A phenylalanine sits almost at the N-terminus of the bacterial nucleoid-associated protein bll8115, its aromatic ring marking one end of a largely helical site rich in methionine and glutamine. This protein is the target, and the binder is a minibinder of 80 residues. All structures here are computed, and every statement about binding is a prediction drawn from a modelled interface, not a measurement.

Target sequence: MADFLGMMKQAAQLQSKMQEMQDALGNVEVEGISGGGLVVVRMTAKMDVKGVKIDPSLMKAEEREVLEDLLVTALGDARRKAEAAVQEKMQSLTGGLGLPPGLFGQ

Starting binder: SEAEIERRIRALERGLRREFDAFIRRVKRQFAARSPAVDDPDSFQARMLRLMVRILYGMFRAYMREAVKELREELRAEMQ

Modelled complex:
């Protein structure tokens, strides 16, 4: 008979590793960049914004709309990178456990 | 008989599923206690919980397939 307790122990280990990963993702930072570096947004993998750097050339009233557009772009770039970082950690976690990739689609 | 074998298999499935569902409920409770944001279905925490639960049920389904196969073979051997 297959070992049900063994399977339950493996499930509990996965639960514990997922909780540890969730806690650790607050320490993973990414940078969203727009305008070739004129605007840089720092963000954690949990989507917490940590800082924004804006090139002084954008600190003019006539540049307001450009700055706004570059901020939206940099935030979007940061968000995409944060999501990719989460996916990378997930693949590493499940790959290390030997789980087949098909489990995510079923 | 084959009917008796199937009855015993279904009883095993029901019992183990009940235990696993109870484990999943505990997992969800513990996760929610650590991350109140999980109540927002669009949150990062809710997405993480859904992924974990999907993986856990996948593990259970894989286990169950093997357990049923072994039990059916064992019961048929006993009937010979």
């Amino acid at each position: 008979m297959a070992d049900f307790l063994g399977m339950m122990k493996q499930a509990a280990q996965l639960q514990s590793k997922m909780q540890e990963m969730q806690d650790a993702l607050g320490n993973v930072e990414v940078e969203g960049i727009s305008g070739g570096g004129l605007v840089v947004v720092r963000m954690t993998a949990k989507m917490d914004v940590k800082g924004v750097k804006i090139d002084p050339s954008l600190m003019k009233a006539e540049e307001r709309e450009v700055l706004e557009d570059l901020l939206v772009t940099a935030l979007g770039d940061a968000r995409r990178k944060a999501e990719a970082a989460v996916q990378e950690k997930m693949q590493s976690l499940t790959g290390g456990l030997g789980l087949p990739p098909g489990l995510f689609g079923q | 008989s084959e009917a008796e074998i199937e009855r015993r298999i279904r009883a095993l499935e029901r019992g183990l599923r009940r235990e696993f569902d109870a484990f999943i409920r505990r997992v969800k409770r513990q996760f929610a206690a650590r991350s109140p944001a999980v109540d927002d279905p669009d949150s990062f925490q809710a997405r993480m919980l859904r992924l974990m639960v999907r993986i856990l049920y996948g593990m259970f389904r894989a286990y169950m397939r093997e357990a049923v196969k072994e039990l059916r073979e064992e019961l048929r051997a006993e009937m010979q």

The binder lays two helices along the site. At one end, its L16, E19, F60 and Y63 gather around target F4. In the middle, binder F20, F23, M52, I55, L56 and M59 cover a mostly nonpolar stretch that includes target M7, M8, A11, L14 and M18. At the far end, binder F44 and M48 meet target L25 and M21, while binder F31, R34 and S35 face a polar patch formed by target Q19, Q22 and D23. Every edit is made to the binder, and each variant is built on the running best and compared with it, beginning with the starting design.

Y63A, in the second helix, is expected to hurt. The tyrosine lies against target D3, F4 and M7, whereas alanine keeps F4 and M7 but no longer reaches D3. Binder E19 also loses target F4, and binder E66 ends up near the like charge of target D3. Thinner coverage of this end of the site, perhaps with some repulsion, is a plausible cause. The tyrosine stays.

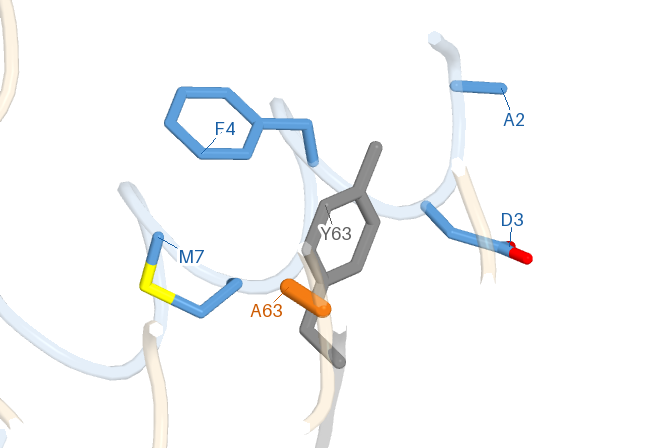
Y63A beside target A2, D3, F4 and M7, with the old side chain in gray, the new one in orange and target residues in blue. In every panel, a dashed line is a polar contact in that particular model; a bond that most other predictions lack is treated as absent in the text.

Q30T, in the first helix, leaves predicted binding about the same. The glutamine forms a hydrogen bond to target Q15, while the shorter threonine only grazes target Q15 and Q19. The salt bridge from binder R34 to target D23 also disappears, so these polar links seem to contribute little on balance. The edit is not kept.

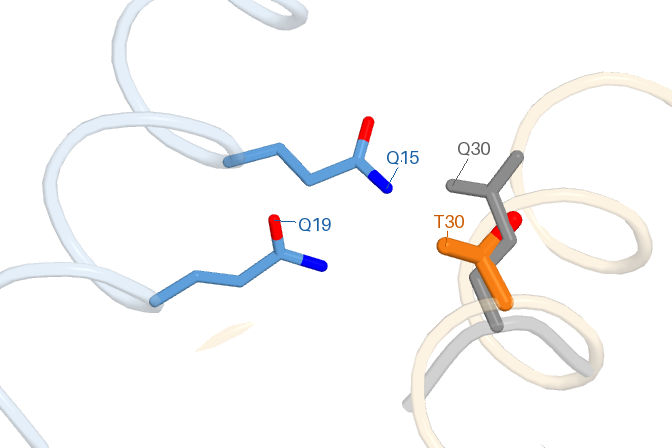
Q30T with target Q15 and Q19.

With Q30L, the modelled interaction is essentially unchanged. Leucine has no side-chain group for hydrogen bonding and hardly reaches target Q15, and a few contacts elsewhere drop away. Two different replacements have now given up the bond to Q15 without apparent cost, possibly because water serves the target glutamine about as well. The starting design remains the running best.

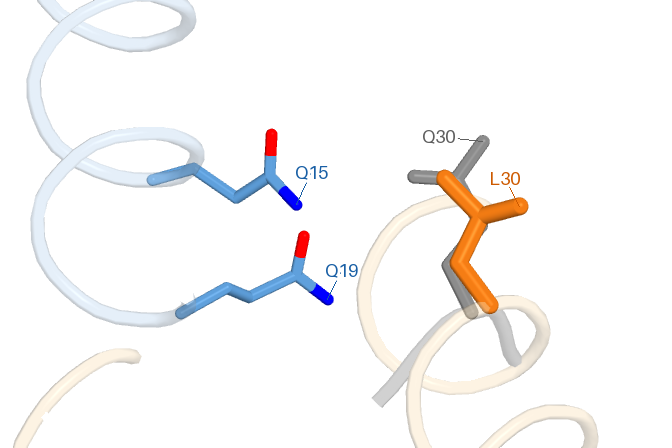
Q30L with target Q15 and Q19.

G58V, in the second helix, is predicted to bind worse. Glycine and valine alike make only glancing contact with target L103. Elsewhere, binder F60 trades target F4 for M7, and binder M48 picks up target Q22. These small rearrangements do not clearly explain the loss, and the glycine is retained.

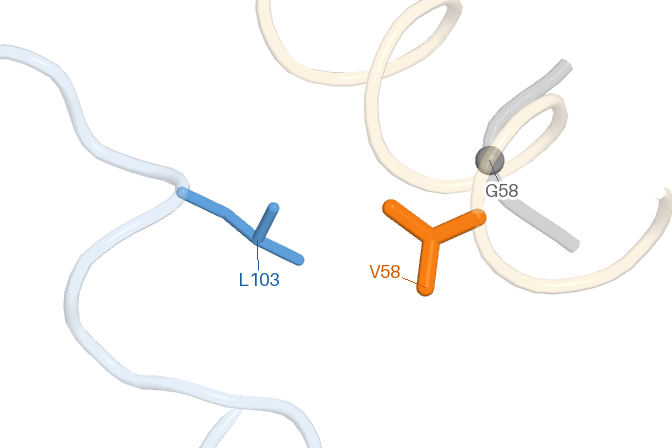
G58V near target L103.

L51F makes no appreciable difference to predicted affinity. The leucine, in the second helix, touches target M90 and F104, while phenylalanine keeps only M90. The ring appears to fit beside this nonpolar surface, but its extra bulk finds no new partner, and the edit is set aside.

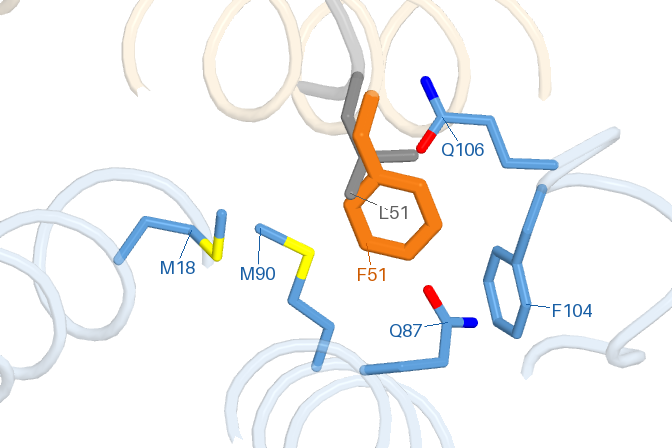
L51F among target M18, Q87, M90, F104 and Q106.

With M48W, the modelled interaction gets stronger. Methionine at this second-helix position rests against target M21 alone. Tryptophan spreads across target M18, M21, Q22, L25 and M90 and forms a hydrogen bond to the backbone of M18, and binder L51 and I55 now reach M18 too. A broad indole ring with a single NH donor seems well matched to a greasy surface that offers a backbone carbonyl. That apparently outweighs binder S35 losing its bond to target Q22 and binder F44 losing target L25 and V86. This variant becomes the running best.

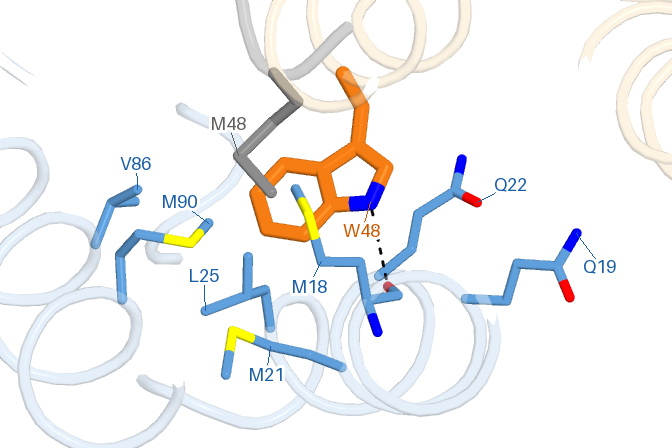
M48W with target M18, Q19, M21, Q22, L25, V86 and M90.

E19Q+R54G is predicted to bind about as well as the running best. Glutamine at binder position 19 leans on target F4 just as glutamate does, and neither arginine nor glycine at position 54 has a lasting contact with the target. The contact with F4 evidently needs no negative charge. Neither edit is carried forward.

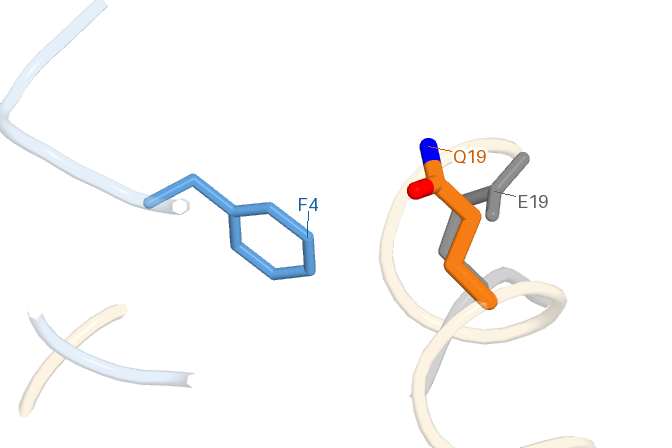
E19Q beside target F4.

For M59R, predicted binding is weaker. The methionine, in the second helix, sits against target Q10, A11 and L99. Arginine forms a salt bridge with target D3 and hydrogen bonds to Q10 and the backbone of G6, but the whole binder shifts on the target. Although some new contacts appear, binder L16 loses target F4, binder F20 loses target M8, and binder F23 loses target A11. The new polar bonds probably fail to repay the disturbed nonpolar fit, and the methionine stays.

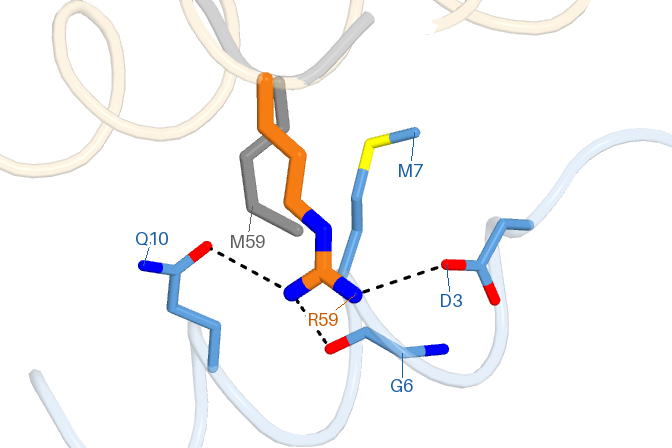
M59R with target D3, G6, M7 and Q10, the old binder laid onto the new pose.

Y57R is expected neither to help nor to hurt. Neither side chain makes a sustained contact with the target, although binder F20 loses target M7 in this variant. Arginine is presumably tolerated here, only two residues from position 59, because it lies outside the interface. The running best is unchanged.

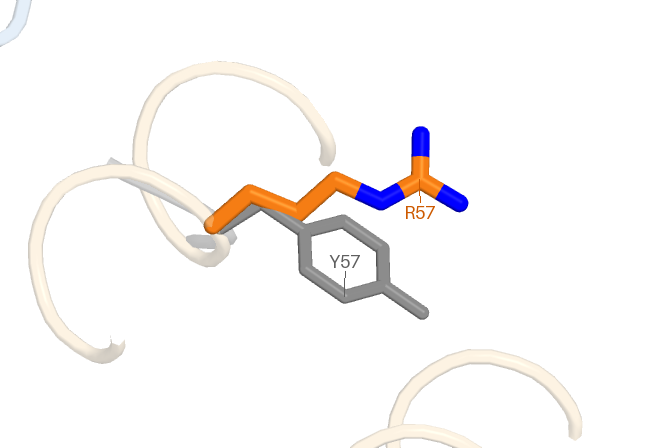
Y57R, with no target residue close enough to be drawn.

Predicted affinity holds steady with L12I, in the first helix. The leucine has no regular partner on the target, whereas isoleucine reaches target M1, and binder F31 gains target Q19. The first residue of a chain is often mobile, which may be why touching it brings so little. The edit is not adopted.

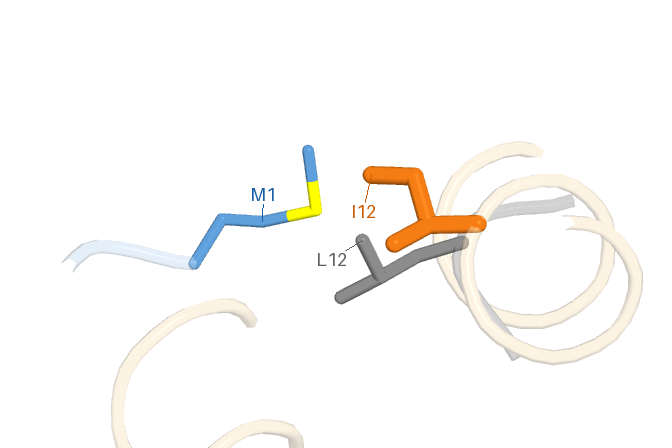
L12I near target M1.

L16Y+L56R is predicted to bind far worse. In the running best, binder L16 lies against target F4 and binder L56 against target A11 and L14. The variant cannot be placed reliably on the target, so its new contacts are unknown. Forcing a charge into the nonpolar middle of the site is a likely problem, but the larger tyrosine could also contribute, and the pair does not separate the two effects. Both edits are dropped.

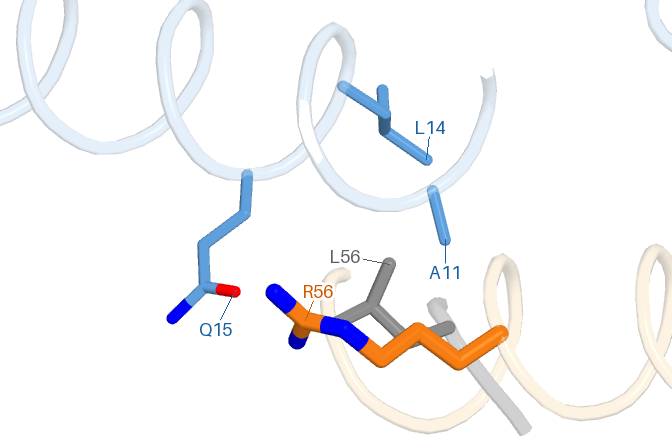
L56R with target A11, L14 and Q15.

With F23N, predicted affinity is lower. The phenylalanine reaches from the first helix across target M8, A11 and A12, and asparagine keeps only M8. Binder F20 also loses target M8, and binder E19 loses target F4. Small alanines leave room on a helix for a broad ring to lie close, and a short polar amide probably fills that space poorly. The phenylalanine is retained.

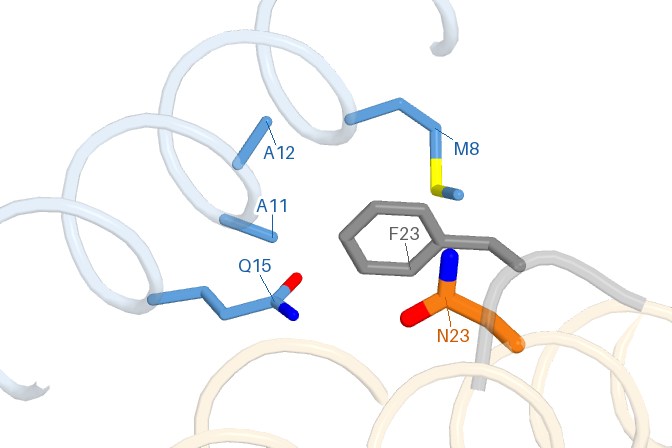
F23N with target M8, A11, A12 and Q15.

The modelled interaction gets much weaker with F23I+L51V. Beforehand, binder F23 covers target M8, A11 and A12, and binder L51 touches target M18 and M90. Afterwards there is no trustworthy arrangement of the complex from which to read contacts. Both replacements are nonpolar but smaller and branched close to the backbone, which suggests that size and shape matter as well as greasiness. The loss cannot be assigned to either edit alone, and neither is kept.

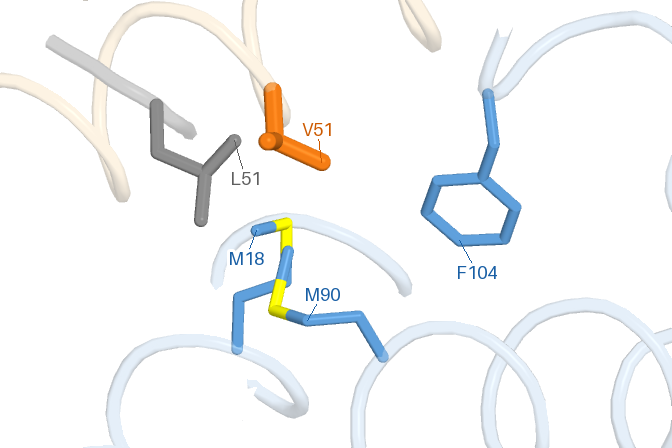
L51V with target M18, M90 and F104.

E19N+Q45D is expected to help. Asparagine at binder position 19 preserves the contact with target F4. At the other end of the site, binder Q45 only brushes target Q22, whereas aspartate forms a hydrogen bond to it. A carboxylate is a good acceptor for a glutamine amide, so this bond is a reasonable explanation, though no variant tests either edit alone. Both join M48W in the running best.

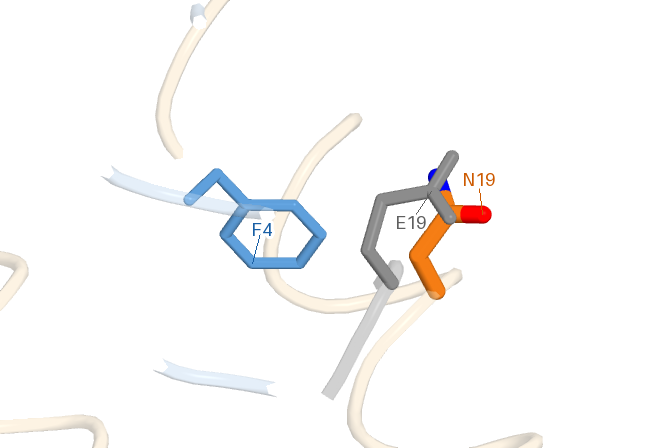
E19N beside target F4.

For M52F+I55F, predicted binding is far weaker. Phenylalanine at binder position 52 keeps the methionine's contacts with target Q15 and M18 and adds L14. At position 55, the new ring leaves the isoleucine's partners, target L14, M18 and L99, for T94 and F104. Binder L51, L56 and M59 lose target M18, L14 and Q10, respectively. Two rings a helical turn apart may crowd a closely fitted centre, although their separate shares are unknown. The pair is discarded.

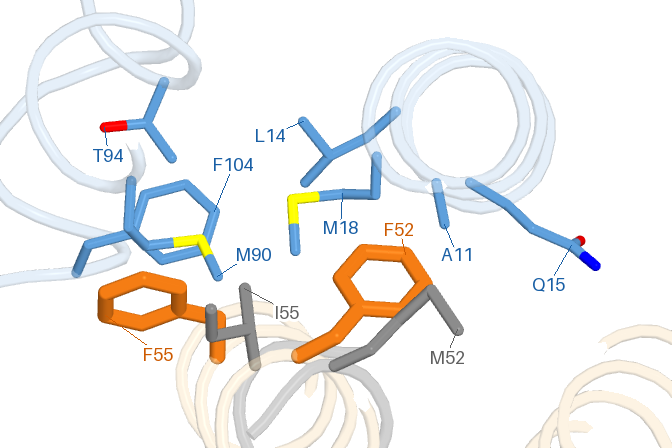
M52F+I55F among target A11, L14, Q15, M18, M90, T94 and F104.

F31E, in the first helix, is predicted to bind better. The phenylalanine rests against target Q19 and Q22, both polar, while glutamate accepts a hydrogen bond from Q22. This patch seems to reward a hydrogen-bonding partner more than a nonpolar cover, even though binder F60 loses target M7 in the same variant. The edit is added to the running best.

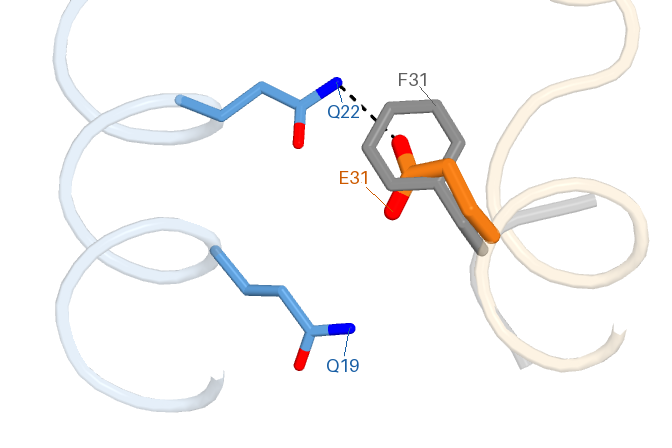
F31E with target Q19 and Q22.

L16R leaves the modelled interaction about where it is. Arginine touches target F4 as leucine does, plausibly through the hydrocarbon part of its side chain, with the charge left in water. Binder Y63 loses a hydrogen bond to the backbone of target F4 without evident cost. The leucine stays.

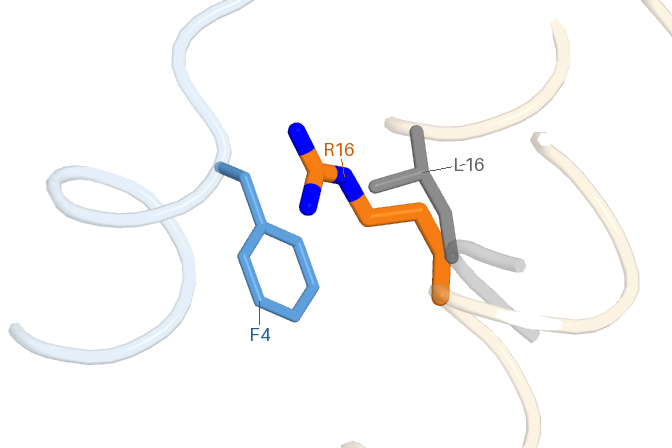
L16R beside target F4.

With R34M+Y63F, predicted affinity is much the same. Binder R34 touches target Q19, forms a hydrogen bond to Q22 and makes a salt bridge with D23, whereas methionine merely skims Q19. Phenylalanine at binder position 63 still covers target D3, F4 and M7, but gives up the tyrosine's contact with A2 and its hydrogen bonds to the backbone of A2 and F4. Unless the two edits offset each other, these polar links add little. Neither edit is taken up.

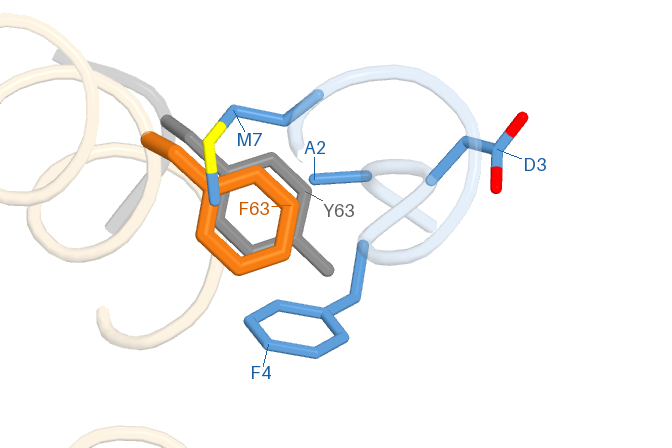
Y63F with target A2, D3, F4 and M7.

Y63M has no clear effect on predicted binding. Methionine likewise forgoes the backbone hydrogen bonds while staying against target D3, F4 and M7. Taken with the alanine and phenylalanine variants, this suggests that position 63 needs enough bulk to cover the patch, with no strict need for a hydroxyl or a ring. The running best keeps its tyrosine.

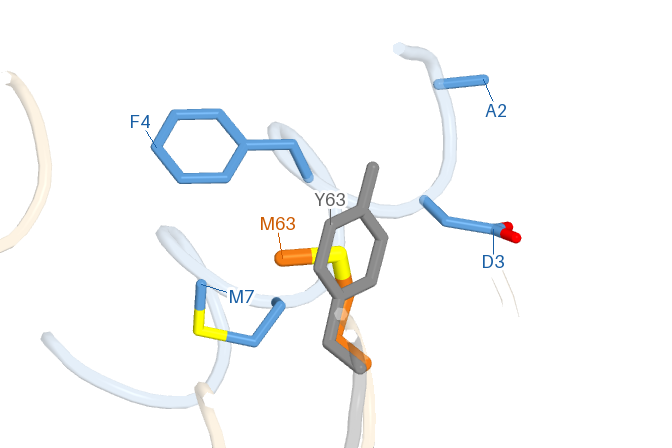
Y63M with target A2, D3, F4 and M7.

The best design overall is E19N+F31E+Q45D+M48W. It is predicted to bind far better than the starting design, and its interface is modelled with confidence.

Final binder: SEAEIERRIRALERGLRRNFDAFIRRVKRQEAARSPAVDDPDSFDARWLRLMVRILYGMFRAYMREAVKELREELRAEMQ

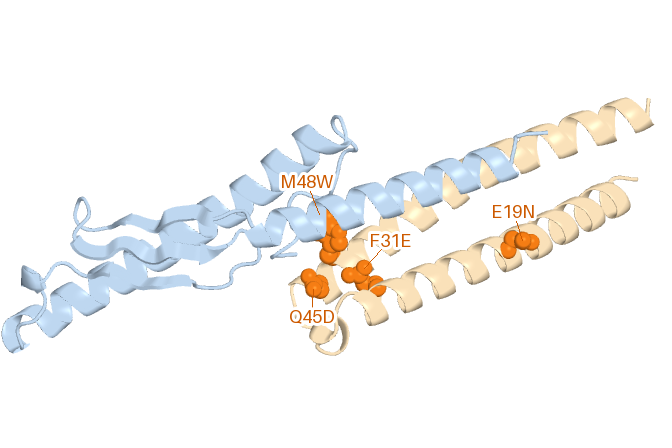
The whole final complex, with the target in pale blue, the binder in pale orange and the side chains that differ from the start as orange spheres.

Against this target, the predictions favor a closely fitted nonpolar centre. That means a broad ring at binder position 23 over target M8, A11 and A12, with binder L51, M52, I55, L56 and M59 retained along the stretch from target A11 to M18. They also favor tryptophan at position 48, where it can cover target M18, M21, L25 and M90 and bond to the target backbone. Around target Q22 they favor hydrogen-bond acceptors: glutamate at binder position 31 and probably aspartate at 45, which also pairs with target K46 in the final model but is tested only alongside E19N. Near target F4 the preferences are looser, with a large side chain at binder position 63 and some freedom at 16 and 19.

The predictions disfavor shrinking binder position 63 to alanine, putting a small polar residue at 23, placing arginine at 59 and, for unclear reasons, placing valine at 58. The largest predicted losses come from paired edits that bring charge, extra rings or smaller branched side chains into the centre. Polar bonds from binder positions 30, 34 and 63 appear dispensable, and a new polar bond is not expected to help if it comes at the expense of the central fit.